# Fitting a nanobody to a glycosyltransferase

The target, a glycosyltransferase from Ligilactobacillus saerimneri: MENTLVSAIITTYGRPFSLVKRAIDSVLHQTYPHIELILVDDNGKNSSLHAKLLHQVTATFGAHVKYLSNTHNQGGQFSRNRGFWESRSEFVAFLDDDDVWLPNKIATQLQFFTNQDIGLVSCWGGRL

The starting binder, a nanobody: EVQLVESGGGLVQAGGSLRLSCVASGISLSDNTIAWYRQPPGNERDWVATINIYATGYADSVKGRFTVSRDNAKNTLYLQMNSLEPEDTATYYCWDRFNRIWGQGTLVTVSS

Predicted starting complex, target first:
């Protein structure tokens, strides 16, 4: 449990950097430290919002965020699935781009999954 | 250059207490997420506790017994370990999440 990698997946469409940054910050400031953060940008590669977000996220967070860009808008479910398939961890958690996680969310979620003696725990802990 | 230096480890009887220190240079601890880890003999490093600007968090195995804190004036992170058990025997490390820098570690041995 203490060594378990968690993939945090944020999907974004039609949101300014300020909201996306708030969501990213809440993931990066989790007290549980073993988190891979994946951002799936569904704005479309030809959109001005994609260009702005890619630049701002990269400049602010660098390699701490794995940035995936959809070629065009494909919807929230497709974006979550893409983030899921790009993750390589035992646990996956989803965060909407207009939401934030409390600082101990992942630590608390992992405790519940491991303490419930569920032998085949899937990573569906998305919203806490 | 970022450096983290742990100290305060040693031999202690079960039920005893120790306070570990992690002195940082090259970064400000007040603005960062810093974690304590431990590596029991022959095992992998396990997360113990984290402090950042928002909160503290603890692994279930140490919750209620260990307390993480910091002294910003000394740029020093502390781990207060109470009610120590033989299972707490490990080398304890501090870790800077954003720079991905480890300290050298300090050994804690808890005898029963």
């Amino acid at each position: 449990m203490e060594n378990t990698l968690v993939s945090a997946i944020i999907t974004t469409y039609g949101r300014p950097f300020s909201l996306v940054k708030r969501a990213i910050d809440s993931v990066l400031h989790q007290t549980y430290p073993h988190i891979e953060l994946i951002l799936v940008d569904d704005n479309g590669k030809n959109s001005s919002l994609h260009a702005k977000l890619l630049h701002q996220v990269t400049a602010t967070f660098g390699a701490h965020v794995k940035y995936l860009s959809n070629t065009h808008n494909q919807g929230g479910q497709f974006s979550r699935n893409r983030g899921f398939w790009e993750s390589r961890s035992e646990f996956v958690a989803f965060l909407d781009d207009d939401d934030v996680w409390l600082p101990n969310k992942i630590a608390t979620q992992l405790q519940f999954f491991t303490n419930q003696d569920i032998g085949l725990v899937s990573c569906w802990g998305g919203r806490l | 250059e970022v450096q983290l230096v742990e100290s305060g480890g040693g031999l202690v009887q079960a039920g005893g207490s120790l306070r570990l220190s992690c002195v940082a240079s090259g970064i400000s601890l007040s603005d960062n997420t810093i974690a304590w880890y431990r590596q029991p003999p022959g095992n992998e490093r396990d997360w113990v506790a984290t402090i950042n600007i928002y909160a503290t968090g603890y692994a279930d195995s140490v919750k209620g017994r260990f307390t993480v804190s910091r002294d910003n004036a000394k740029n020093t992170l502390y781990l207060q370990m109470n009610s120590l058990e033989p299972e707490d025997t490990a080398t304890y490390y501090c870790w800077d999440r954003f720079n991905r820098i480890w300290g050298q570690g300090t050994l804690v041995t808890v005898s029963s």

The site centers on target Leu28 to Pro33, where a helix runs into a loop, with target His64, Pro103 and Asn104 nearby. The nanobody meets it mainly through framework residues and two of its variable loops, CDR2 and CDR3. Numbering is sequential along each chain and follows no antibody scheme.

All structures and binding effects here are computed rather than measured, so they may be mistaken. Each mutant is made from, and compared with, the template, meaning the best design so far. Residues belong to the binder unless marked as the target's.

## CDR1, CDR2 and the surface around target His29

Problem: Explain what Ser30Glu does to the nanobody's binding.

Solution: It enhances predicted binding. Neither serine nor glutamate at this CDR1 position keeps a lasting contact with the target, so the contacts do not explain why a longer, negatively charged side chain helps. Glu30 joins the template.

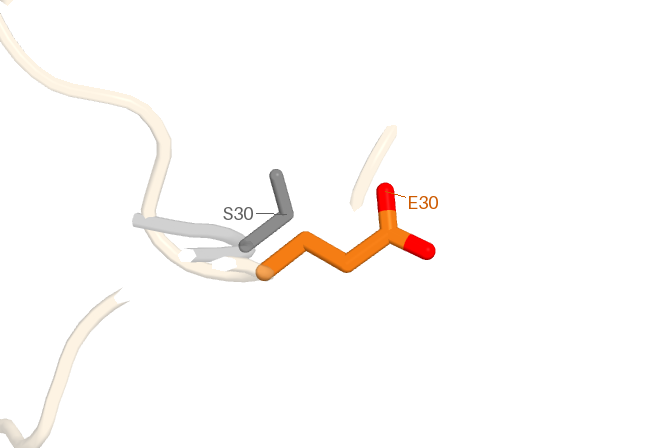
Ser30Glu, with the old side chain gray and the new one orange; target residues, blue in these close-ups, are too distant to appear. In every panel, a dashed line is a polar contact in that particular model; the text follows the consensus of the predictions, so the two can differ.

Problem: Should Tyr54Ala/Gly57Gln/Phe98Leu be considered a gain-of-binding mutant?

Solution: No, it loses much of its predicted binding and cannot be placed reliably on the target. In the template, Tyr54 rests against target His29 and Pro103, Phe98 lies against target Leu28 and His64, and Gly57 grazes target Thr31 and Asn104. Removing two aromatic rings or crowding the space beside the glycine could be responsible, but the effects cannot be separated.

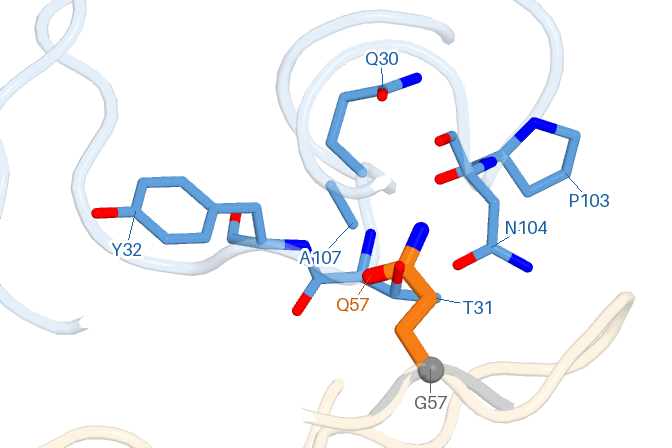
Gly57Gln laid onto the template's pose, near target Thr31, Asn104 and Ala107.

Problem: Is binding to the target enhanced by Thr50Tyr?

Solution: No, predicted binding is greatly diminished, and no dependable bound arrangement emerges. Thr50 in CDR2 sits against target Thr31 and hydrogen-bonds to its backbone. Tyrosine also has a hydroxyl, but carries it beyond a large ring that probably cannot fit so close to the target loop.

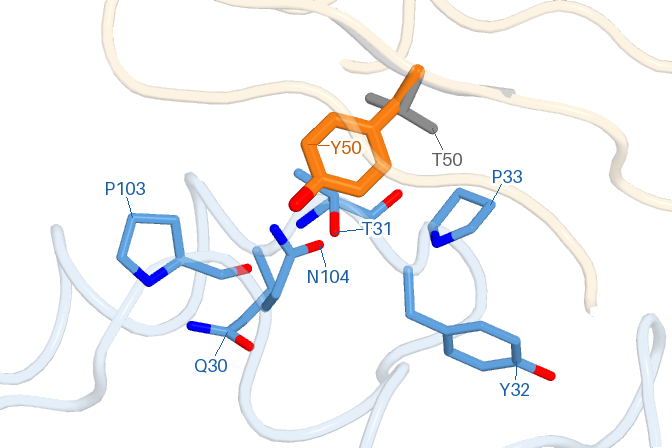
Thr50Tyr laid onto the template's pose, beside target Thr31, Tyr32 and Pro33.

Problem: Explain what Thr33Val does to binding.

Solution: It impairs modelled binding. Thr33 in CDR1 only brushes target Leu28, His29 and Gln30, whereas valine, with a methyl in place of the hydroxyl, settles against target His29. That firmer contact does not account for the loss. The template is unchanged.

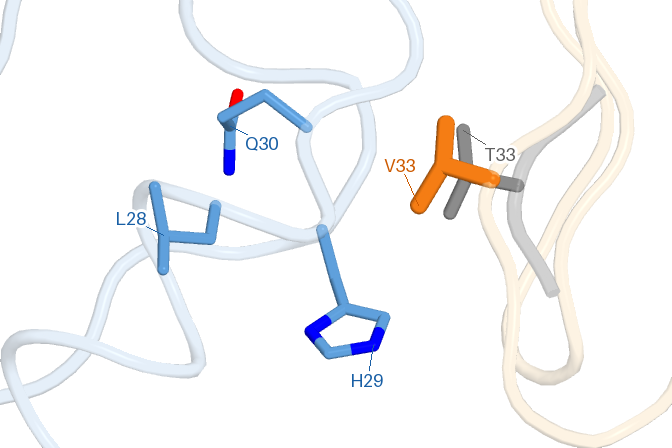
Thr33Val beside target Leu28, His29 and Gln30.

Problem: Should Ala55Phe be considered a gain-of-binding mutant?

Solution: No, it is predicted to lose binding heavily. The methyl of Ala55 in CDR2 nestles against target Pro103, while the phenylalanine mutant has no well-defined position on the target. Aromatic rings often pair well with proline, so the likely obstacle is lack of room.

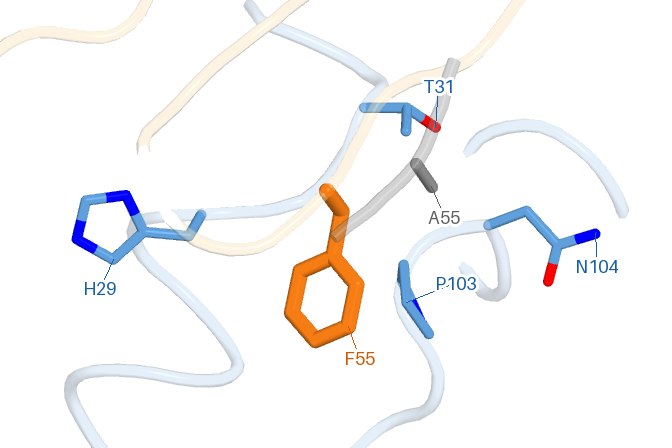
Ala55Phe with target His29, Thr31, Pro103 and Asn104.

Problem: Is binding enhanced by Tyr54Lys/Ala55Gly/Gly57Pro/Arg100Lys?

Solution: No, computed binding is sharply diminished, leaving the new contacts unknown. The template's Tyr54 and Ala55 together cover target His29 and Pro103, Gly57 skims the surface, and Arg100 hydrogen-bonds to target His64. Introducing glycine and proline may reshape CDR2, although no single mutation can be blamed.

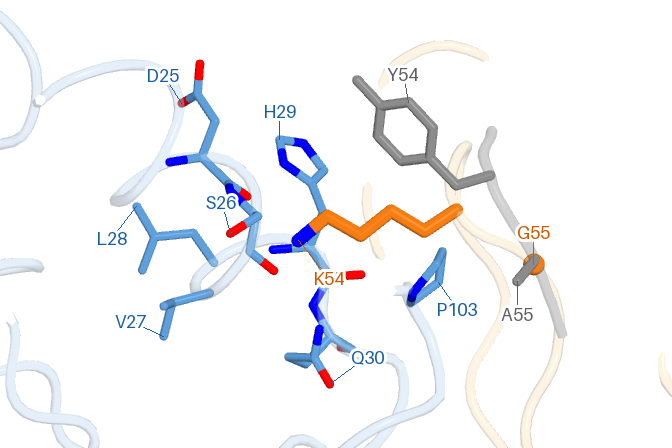
Tyr54Lys/Ala55Gly laid onto the template's pose, near target His29 and Pro103.

Problem: Explain what Thr33Val/Asn52Thr/Ile53Pro does to binding.

Solution: It enhances predicted binding. Val33 and Pro53 both press against target His29, where Thr33 made only light contact and Ile53 had no steady partner. Thr52 gives up the hydrogen bond from Asn52 to that histidine's backbone, while Lys63 gains one to target Gln111. Since Thr33Val alone is unfavorable, the CDR2 pair apparently outweighs its cost or gives valine a better setting. All three mutations enter the template.

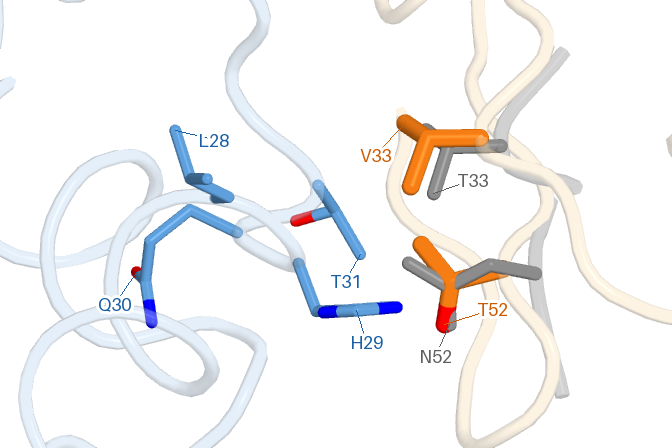
Thr33Val/Asn52Thr beside target Leu28, His29, Gln30 and Thr31.

## CDR3 and the patch around target Leu28

Problem: Should Phe98Met be considered a gain-of-binding mutant?

Solution: No, it loses binding in the model. Phe98 contacts target Leu28, His29 and His64. Methionine keeps the backbone hydrogen bond and packing with target His64 but lets go of the other two, and Arg97 also stops leaning on target Leu28. A broad, rigid ring seems to span this patch better than a flexible chain.

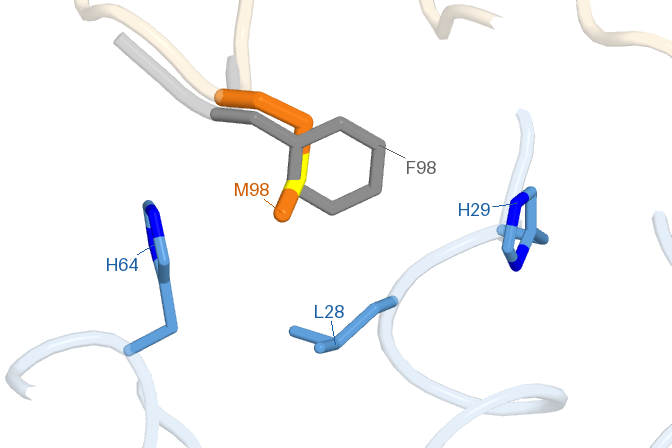
Phe98Met with target Leu28, His29 and His64.

Problem: Is binding enhanced by Thr50Asn/Thr52Asn/Arg97Ile?

Solution: No, it is predicted to be much diminished, with no convincing complex. Arg97 hydrogen-bonds to the backbone of target Leu28, Gln30, Tyr32 and Pro33, which an isoleucine side chain cannot do. Asn50 may also disturb the fit at target Thr31, while position 52 simply regains its starting residue. Losing the arginine is a plausible cause, but is not isolated.

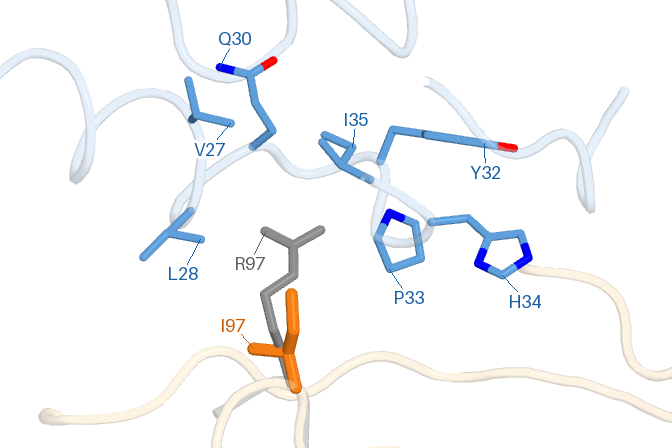
Arg97Ile laid onto the template's pose, near target Leu28, Gln30, Tyr32 and Pro33.

## CDR1 and CDR3, from the rim inward

Problem: Explain what Asn32Gly does to binding.

Solution: It enhances computed binding. Neither residue at this CDR1 position holds a steady contact with the target, so any explanation is indirect. Glycine allows backbone angles that most residues resist, and might let the loop settle more comfortably. Gly32 is carried forward.

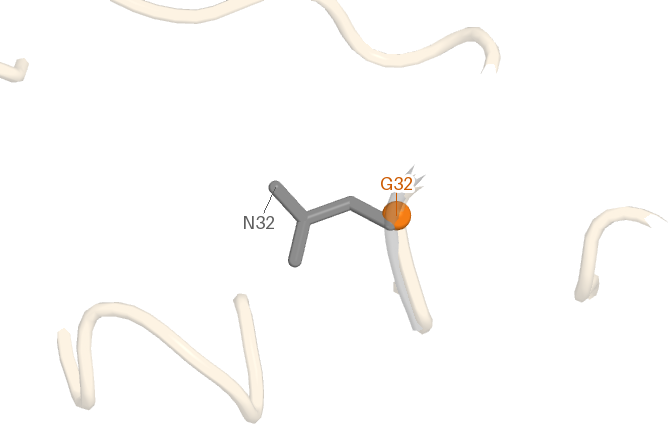
Asn32Gly, with no target residue near enough to draw.

Problem: Should Ser28Thr/Leu29Val/Asn99Thr/Arg100Glu be considered a gain-of-binding mutant?

Solution: Yes, it gains predicted binding. Positions 28, 29 and 99 have no lasting target contact before or after. Arg100 lies against target Ala63 and His64 and hydrogen-bonds to the alanine's backbone; Glu100 keeps none of this, and Glu44 also loses a hydrogen bond to target Asn3. The contacts therefore leave the gain unexplained. All four mutations join the template.

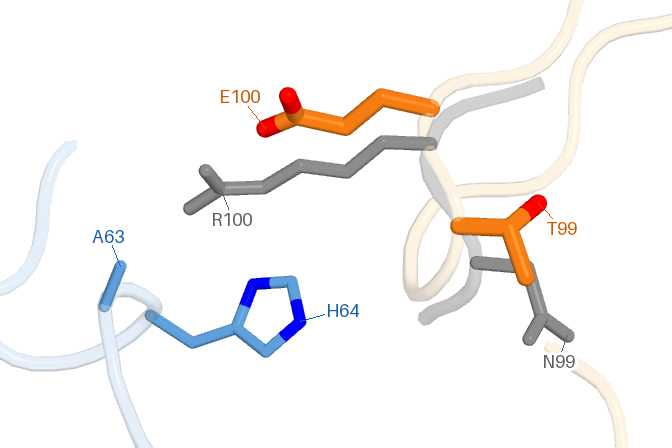
Asn99Thr/Arg100Glu near target Ala63 and His64.

Problem: Is binding enhanced by Val33Tyr/Ala35Phe/Gly57Asn/Arg97Asp?

Solution: No, modelled binding is severely diminished and the binder's placement becomes uncertain. In this template, Arg97 hydrogen-bonds to the backbone of target Leu28, Pro33 and Ile35. Short, negative aspartate cannot donate such bonds. The other mutations add bulk at Val33, against target His29, at Gly57, near target Thr31, and at Ala35, which has no steady target contact. Lost bonds and crowding may both contribute.

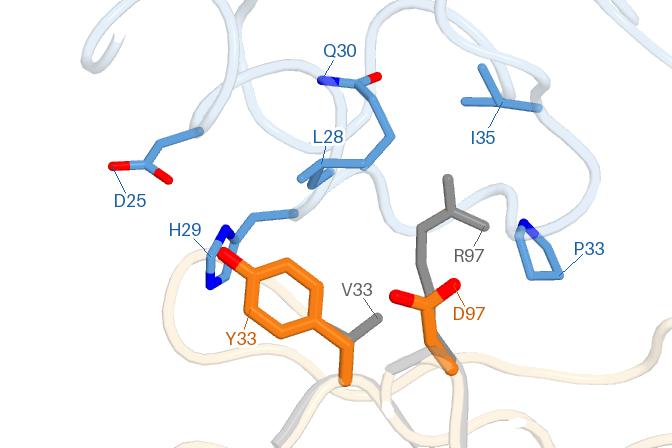
Val33Tyr/Arg97Asp laid onto the template's pose, near target Leu28, His29, Pro33 and Ile35.

## CDR2 along the target's loops

Problem: Explain what Thr50Ala does to binding.

Solution: It impairs predicted binding. Alanine still sits against target Thr31, but has no hydroxyl to hydrogen-bond with its backbone. Because the packing survives while the bond disappears, this mutant suggests that the bond itself is valuable. Thr50 stays.

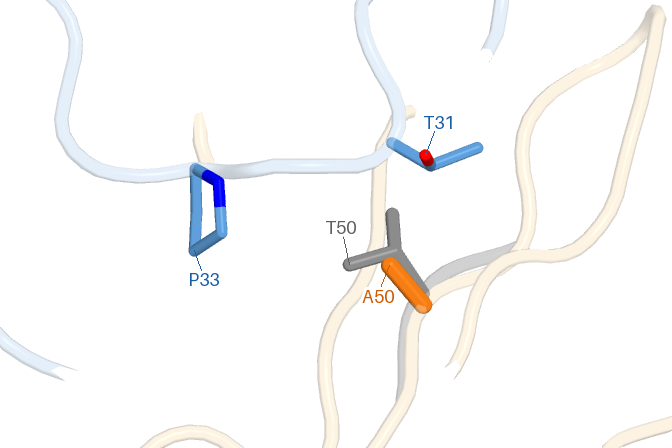
Thr50Ala beside target Thr31 and Pro33.

Problem: Should Thr50Phe be considered a gain-of-binding mutant?

Solution: No, the computed loss is large, and no trustworthy binding geometry remains. Phenylalanine removes the hydroxyl that bonds to target Thr31 and adds a bulky ring. Both aromatic replacements cost their templates more than alanine does, which points to a tight size limit on top of the preference for a hydrogen bond.

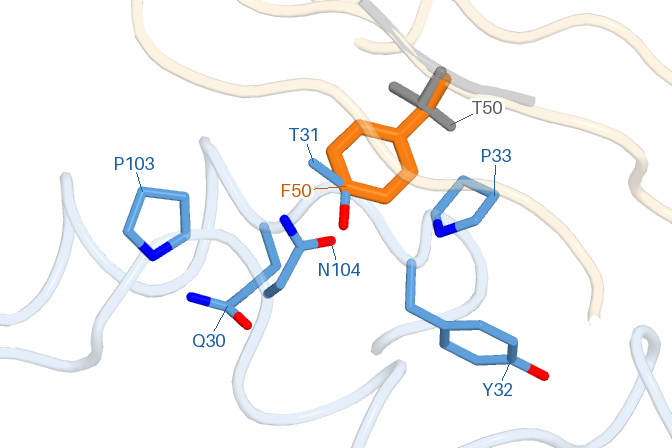
Thr50Phe laid onto the template's pose, beside target Thr31, Tyr32 and Pro33.

Problem: Is binding enhanced by Tyr54Leu?

Solution: No, predicted binding is essentially unaltered. Tyr54 rests on target His29, whereas leucine only grazes target Pro103. The ring appears dispensable in this template, perhaps because Val33, Pro53 and Phe98 also contact the histidine. With no clear gain, Tyr54 is retained.

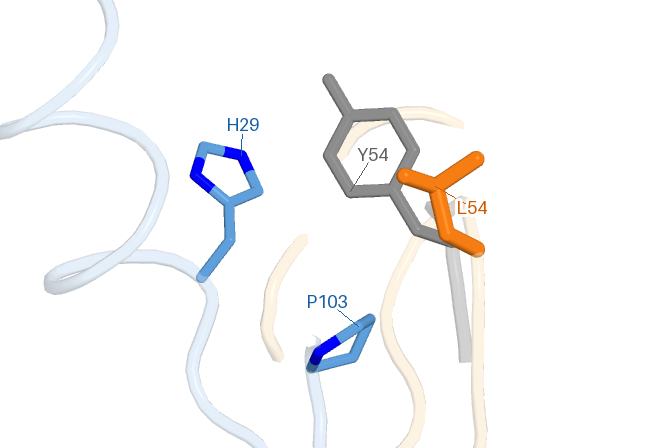
Tyr54Leu with target His29 and Pro103.

Problem: Explain what Ala35Leu/Tyr54Asp/Ala55Arg does to binding.

Solution: It greatly impairs modelled binding, and the mutant cannot be positioned with confidence. Charged residues replace the side chains that meet target His29 and Pro103, while Leu35 enlarges a position without steady target contact. Crowding by Arg55 would agree with the Ala55Phe result, though either of the other mutations could share the blame.

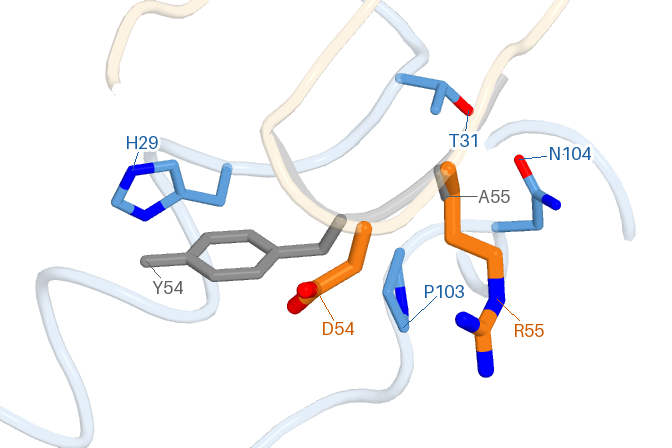
Tyr54Asp/Ala55Arg with target His29, Thr31, Pro103 and Asn104.

Problem: Should Pro53Phe/Tyr54Leu/Ala55Val/Phe98Thr be considered a gain-of-binding mutant?

Solution: No, predicted binding falls steeply, without a reliable picture of the complex. Tyr54Leu is neutral alone, so suspicion falls on the other mutations or their combination. Phe53 replaces the compact proline against target His29, Val55 adds bulk at target Pro103, and Thr98 removes the ring covering target Leu28 and His29. The template stands.

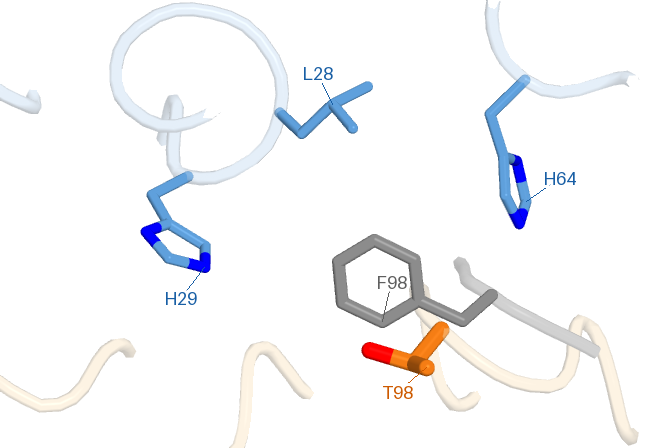
Phe98Thr with target Leu28, His29 and His64.

Problem: Is binding enhanced by Ala59Ser?

Solution: No, computed binding is about the same. Ala59 lies against target Glu2, while serine makes only glancing contact with target Glu2 and Gln111. This position seems to accept either small side chain, with no benefit from the hydroxyl. Ala59 is kept.

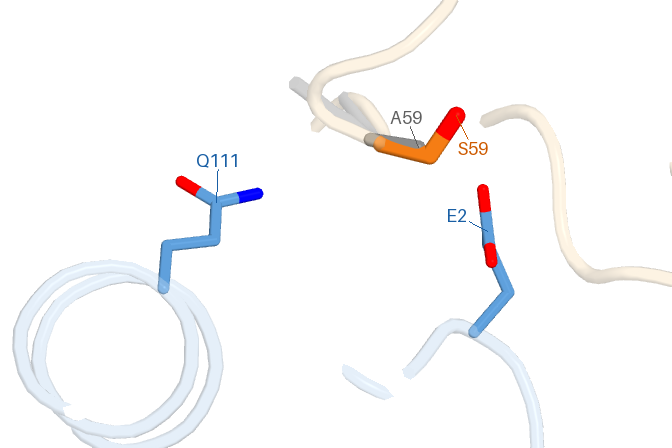
Ala59Ser near target Glu2 and Gln111.

## The interface as a whole

The best design overall: EVQLVESGGGLVQAGGSLRLSCVASGITVEDGVIAWYRQPPGNERDWVATITPYATGYADSVKGRFTVSRDNAKNTLYLQMNSLEPEDTATYYCWDRFTEIWGQGTLVTVSS

It carries Ser28Thr/Leu29Val/Ser30Glu/Asn32Gly/Thr33Val/Asn52Thr/Ile53Pro/Asn99Thr/Arg100Glu. It is predicted to bind far better than the starting nanobody, and its interface is modelled with confidence.

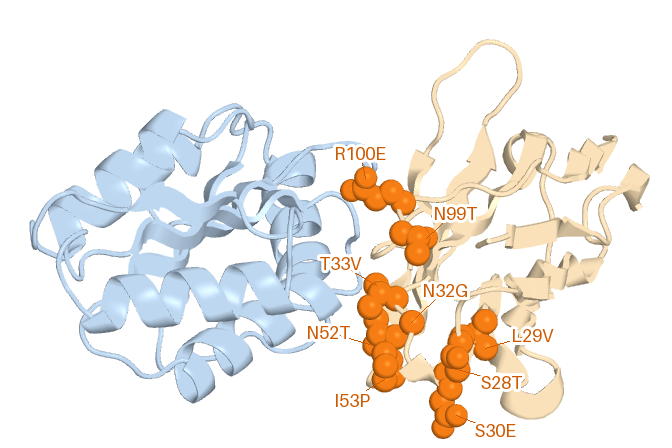
The whole final complex, with the target pale blue, the binder pale orange and side chains that differ from the start as orange spheres.

The predictions favor a binder that hydrogen-bonds to the target's exposed backbone. At position 50 that means a small side chain with a hydroxyl, threonine, facing target Thr31. At position 97, arginine reaches the backbone of target Leu28, Pro33 and Ile35, although it is only ever replaced alongside other mutations.

Around those bonds, the favored design has aromatic Phe98 on target Leu28 and His29, small Ala55 on target Pro103, and Val33 and Pro53 on target His29, introduced together with Thr52. Tyr37, Trp47 and Trp95 surround target Pro33, while Arg45, Asp46, Thr56 and Asp60 add hydrogen bonds; none of these seven is tested by mutation. Position 54 tolerates leucine and position 59 serine, and Glu30 and Gly32 improve predicted binding without steady target contact.

The predictions argue against aromatic rings at position 50, bulk at 55, removing the hydroxyl at 50 or the ring at 98, introducing Val33 alone and, less certainly, giving up Arg97.